# Editing a minibinder against a YopX family protein

The target was a YopX family protein from Staphylococcus americanisciuri.

Target sequence: MIPKFRVWNEKQKKMFNYKDILEVYPNRRELLVSEPFINMDKSSFGLKLYRLTFDEVDIMAATGVFDENDVEVYEGDIVRFRYRYDKRIDDDGVIIWMSDKACFGIELLYTHEKYELHQIMKDHCLEVLCNICEHPHLLKEEDMNA

Starting binder: MDFEIEAYEFIIEFSYDPDDGILEATVYDPKDKSKAKIVLEFDDDDDDDPGVKEYEKGDGSSDDLKRFLDDFKEDPDLQKRIAKRFLKLYKR

Computed backbone of the complex, before any changes:
Amino acid sequence: MIPKFRVWNEKQKKMFNYKDILEVYPNRRELLVSEPFINMDKSSFGLKLYRLTFDEVDIMAATGVFDENDVEVYEGDIVRFRYRYDKRIDDDGVIIWMSDKACFGIELLYTHEKYELHQIMKDHCLEVLCNICEHPHLLKEEDMNA
Amino acid sequence: MDFEIEAYEFIIEFSYDPDDGILEATVYDPKDKSKAKIVLEFDDDDDDDPGVKEYEKGDGSSDDLKRFLDDFKEDPDLQKRIAKRFLKLYKR
């Protein structure tokens, strides 16, 4: 069973979601991804195909968890988690893989503290805000919280 | 360091004749104008599994285009996924 994932190509500044991945060729270490288009006259349409190597993309796994808006949470997402019993208590973090614990976690944007995702989910609600690939400046500018 | 990893861009343009049930897909590499034509024919009762009838080597197929065509010909799941993307675009 192959888990769901998405890929980011930094050179193109494009995210290819799971539905955009046509094929994976592990032996050649490459992927075939697609981007649909429609010609302006609506008489034709097509697909742009990109053959990308594993080395040129960032691969992000789906966590299998959904936020409060039924958005599937992926590695690299920036999420807000609110305490279920007082939603004024919240914080923001990045979904990460914690290899030392073999689970997904959240790394806080401001403090860089790391928490296991399953523990946060016990008493918090999640909301996916964006992701670090499309908004990398949020990591650089979060050293100082006003 | 020369890591400019080449993202190969192929374009598939679909042309569908509902009277004949024939889907033509022109696959080309815009960088060197090589192209090929793939002809898919939908069964009356099976929109999800079109038969691939043939492809034609167009004007000056590149090595990259040839490799794609070889992969496509030998990969029924890729054929089905491409056909499903067409149906989503056509029926939108």

Every structure described here, and every gain, loss or tie in binding, was computed rather than measured.

## F14I

Computationally, the binder carrying F14I bound unfavorably compared with the starting design. F14, on the binder's first strand, had made a backbone hydrogen bond with target F45 and rested against F45, G46 and L47. The variant could not be placed reliably, suggesting that branched isoleucine was a poor substitute for the flat ring.

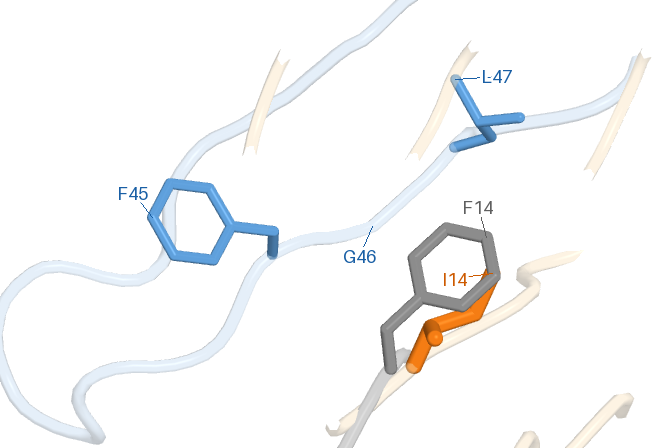
F14I beside target F45, G46 and L47, with the old side chain gray, the new one orange and target residues blue. Dashes in these pictures mark polar contacts in a single prediction; a bond that most other predictions lack is treated as absent in the text.

## I12M

I12M had a favorable predicted effect on binding and became the current lead. Both residues at this strand position paired with the backbone of target L47 and touched L49. Flexible methionine may have fitted that hydrophobic surface better. Binder D71 also gained a salt bridge to target R51.

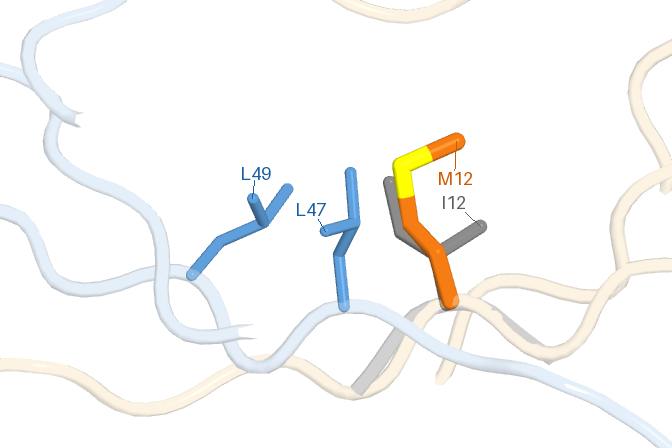
I12M with target L47 and L49.

## D64R, R67Q, R81K and I82Q

Think of these edits as a large predicted downgrade to binding. In the binder's first helix, D64 had grazed target R51 and R67 had formed a salt bridge with E30. In the second, R81 had bridged to target E23 and, like I82, touched L22. No dependable pose emerged, and no single edit could be blamed.

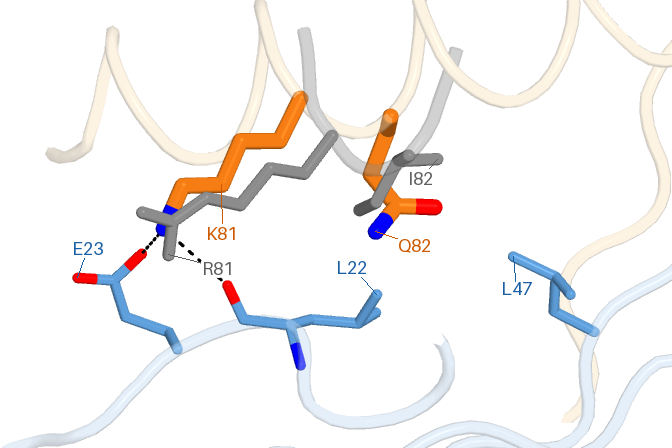
R81K and I82Q near target L22, E23 and L47.

## I5H, F14M, D64I and L89M

Predicted binding under these edits was roughly preserved, and the current lead stayed. Binder M14 kept its backbone bond to target F45 but lay against F45 instead of G46 and L47, while M89 reached F45 as well as P36. H5 lost a hydrogen bond to target K11, and I64 made no lasting contact. Gains and losses may have cancelled.

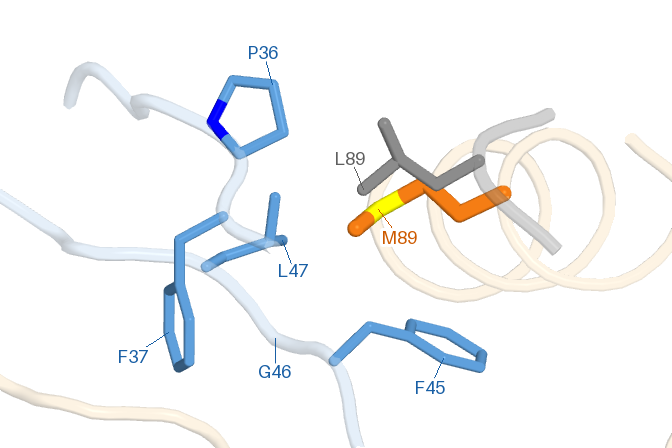
L89M with target P36, F37, F45, G46 and L47.

## I5V and D71Q

Following I5V and D71Q, the modelled complex was less stable. Binder D71 had formed salt bridges with target R28 and R51, whereas neutral glutamine only brushed Y25 and R28. Losing the charge was a plausible cause, although V5 also lost the hydrogen bond to target K11.

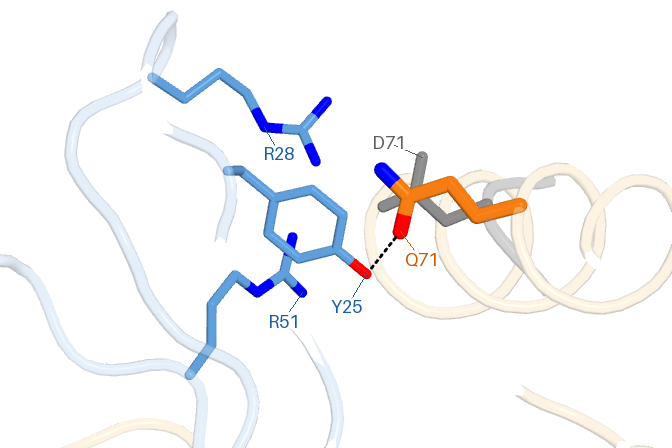
D71Q with target Y25, R28 and R51.

## A7V, M12I, D64E and R81F

Computationally, this variant bound very unfavorably compared with the current lead, and its position on the target was uncertain. Binder A7 and D64 had made only glancing contacts. M12I undid the earlier gain, and phenylalanine at 81 could not reproduce arginine's bonds to target L22 and E23. Either might have contributed.

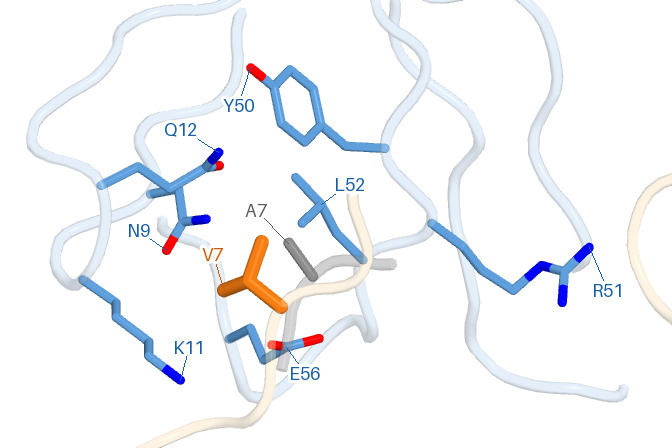
A7V near target N9, Q12, Y50 and L52.

## E6G and D77N

The predicted effect of E6G and D77N was favorable, and both entered the current lead. Binder loop position 6 had no lasting target contact before or after. N77, in the second helix, lightly touched target E23. Removing a negative charge near that glutamate may have helped, but the edits were not tested separately.

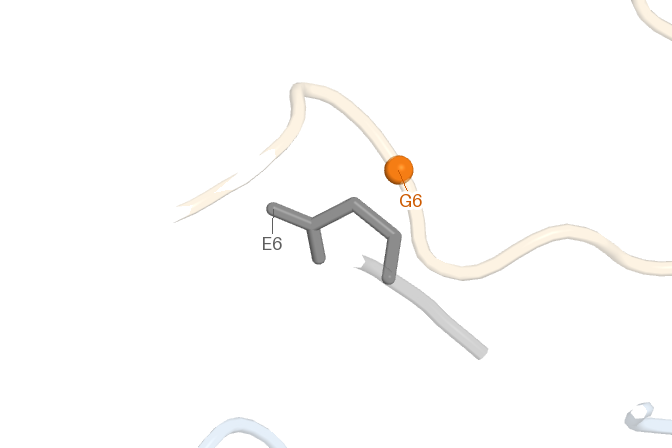
E6G, with the old binder laid onto the new pose and no target residue close enough to draw.

## M1N

Think of M1N as a large downgrade to predicted binding. The binder's first residue had no persistent contact with the target, yet the variant could not be docked with confidence. The contacts did not explain this.

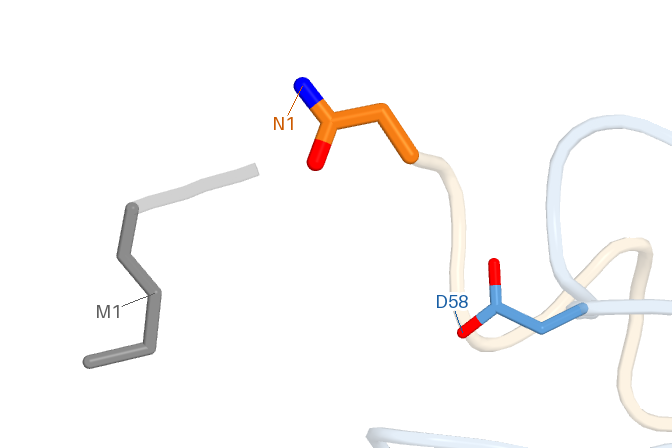
M1N near target D58, with the variant laid onto the earlier design's pose.

## I5K, E9D, R81N and L89H

Predicted binding under these edits was improved, making this variant the current lead. Binder E9 had leaned on target Y50; the shorter D9 paired with the L49 backbone, hydrogen-bonded to the R51 backbone and formed a salt bridge with R51. This closer strand pairing may have helped, though no edit was isolated.

Binder N81 kept the hydrogen bond to the backbone of target L22 while giving up the E23 salt bridge. H89 retained target F45 but not P36, and K5 stayed clear of the target.

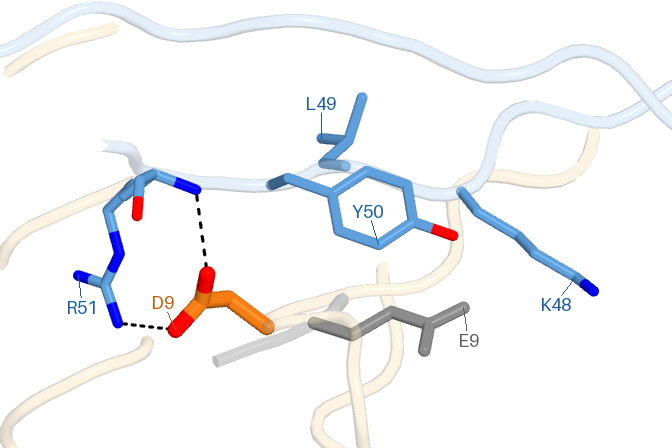
E9D with target K48, L49, Y50 and R51.

## Y8R and L78Q

Following Y8R and L78Q, the complex was predicted to be much less stable, with no trustworthy pose. Binder Y8 had rested on target K48 and Y50, and L78 on L22 and L32. Arginine beside a lysine, or polar glutamine against leucines, could each have been costly.

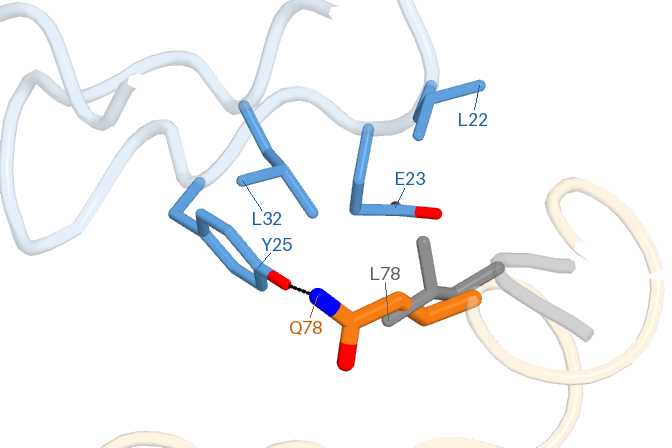
L78Q with target L22, E23, Y25 and L32.

## F14Y and R85L

Computationally, the binder carrying F14Y and R85L bound unfavorably compared with the current lead. Y14 still touched target F45 but lost the backbone bond and the contacts with G46 and L47. L85, in the second helix, kept target L47 but lost P36 and arginine's salt bridge to D20. Both positions gave up polar and nonpolar interactions.

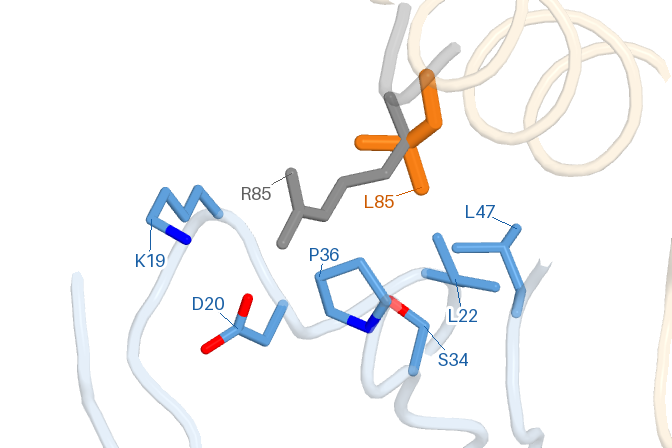
R85L with target K19, D20, S34, P36 and L47.

## M1N on the updated binder

The predicted effect of M1N was again strongly unfavorable, leaving no reliable pose. Binder M1 still lacked a lasting target contact, so the loss remained unexplained.

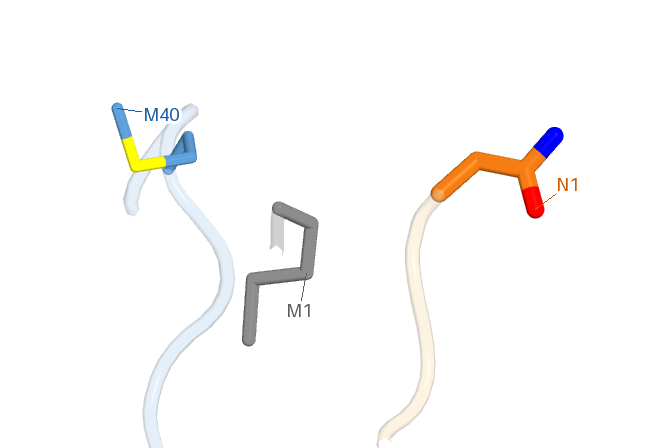
M1N near target M40, with the variant laid onto the earlier design's pose.

## F10Y, F14L, D75E and L78I

Think of this set as a large downgrade to modelled binding. The binder's strand pairing survived, but Y10 lost contact with target R51, and L14 with G46 and L47. I78 traded target L32 for E23, while E75 remained near the like-charged E23. Binder D9 and D64 also lost salt bridges to target R51. Even conservative swaps apparently disturbed the fit when combined.

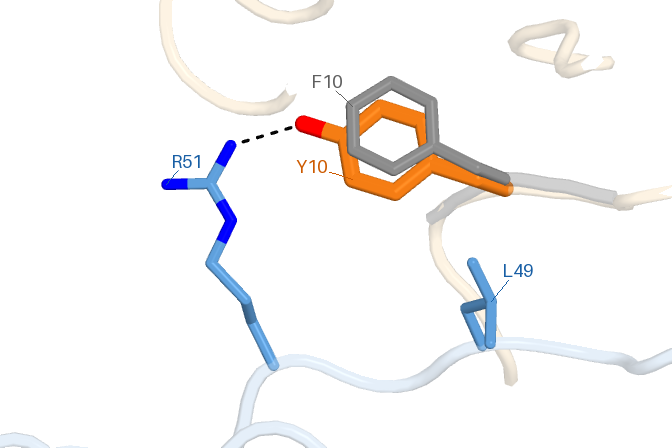
F10Y with target L49 and R51.

## F3Y, K5T, Y8P and T26I

Binding under these edits was predicted to improve, and all were carried into the current lead. Binder P8 touched target K48 and Y50, as tyrosine had, and may have stiffened the loop before the strand. Positions 3, 5 and 26 stayed off the target, so the contacts offered no clear explanation. Binder D9 and D64 lost their salt bridges to target R51 here too, suggesting that these were dispensable.

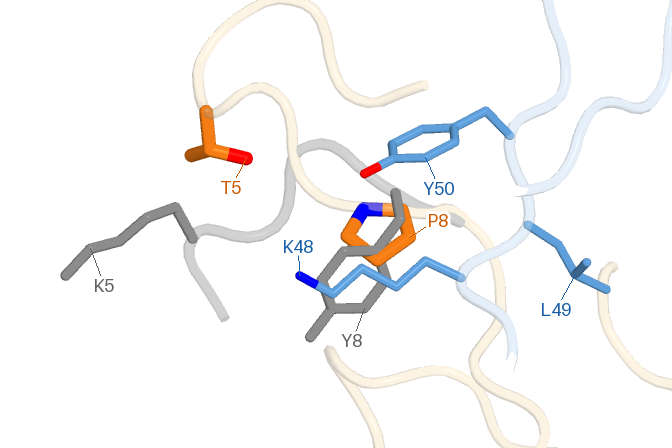
Y8P and K5T near target K48, L49 and Y50.

## D9E, I11F, F14I and N81W

Following these edits, the modelled complex was far less stable. Binder E9 regained a salt bridge to target R51 but lost the hydrogen bond to its backbone, and F11 touched K48 as well as F37. I14 kept only its backbone bond, and W81 lost the hydrogen bond to target L22. F14I had been unfavorable alone, making it a likely contributor.

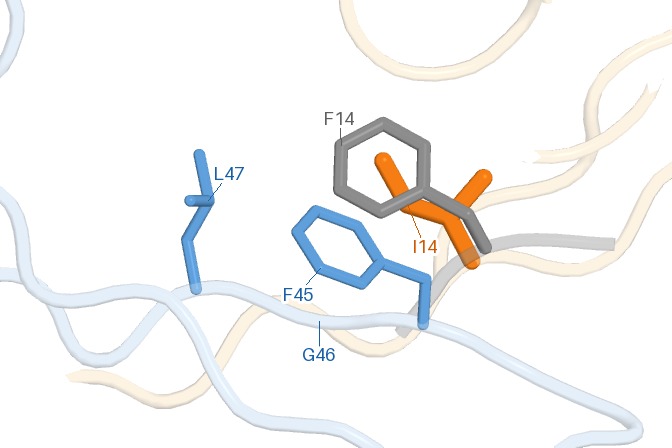
F14I with target F45, G46 and L47.

## R85W

Computationally, the binder carrying R85W bound unfavorably compared with the current lead. R85 had formed a salt bridge with target D20 and hydrogen bonds with S34 and the K19 backbone. Tryptophan lay against target P36, F45, G46 and L47 but made none of those bonds, and binder F14 lost its side-chain contact with F45. As with leucine, hydrophobic contact apparently could not replace arginine's polar network.

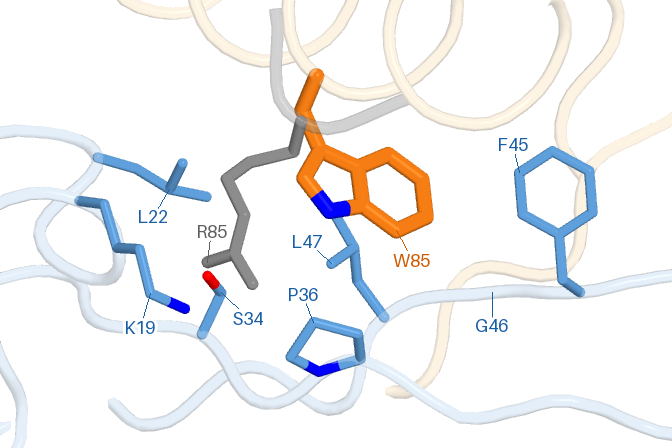
R85W with target K19, S34, P36, F45 and L47.

## The final design

The best design was the variant that added F3Y, K5T, Y8P and T26I, and it retained I12M, E6G, D77N, E9D, R81N and L89H. It was predicted to bind far better than the starting design, with a confidently modelled interface.

Final binder: MDYETGAPDFIMEFSYDPDDGILEAIVYDPKDKSKAKIVLEFDDDDDDDPGVKEYEKGDGSSDDLKRFLDDFKEDPNLQKNIAKRFLKHYKR

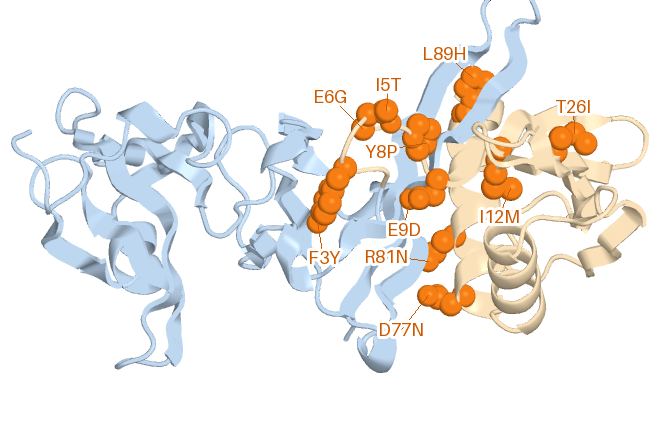
The final complex, with the target pale blue, the binder pale orange and side chains that differ from the start as orange spheres.

## What this target wants from a binder

The predictions favored a binder strand paired with the backbone of target F45, L47 and L49. Methionine at 12 and phenylalanine at 14 had the most direct support, each from a single edit. D9, F10 and I11 completed that strand's contacts.

On the binder's helices, the predictions favored arginine at 85, facing target D20, S34 and K19. Grouped edits gave weaker support for aspartate at 71 near target R28 and R51, leucine at 78 against L22 and L32, and asparagines at 77 and 81 hydrogen-bonding to E23 and the L22 backbone, respectively. Binder F86 and H89 covered target F45.

The predictions argued against isoleucine at 14, hydrophobic replacements at 85 and, for unclear reasons, asparagine at 1. Aromatic residues at 81 and glutamine at 71 or 78 were also suspect, though they appeared only alongside other edits.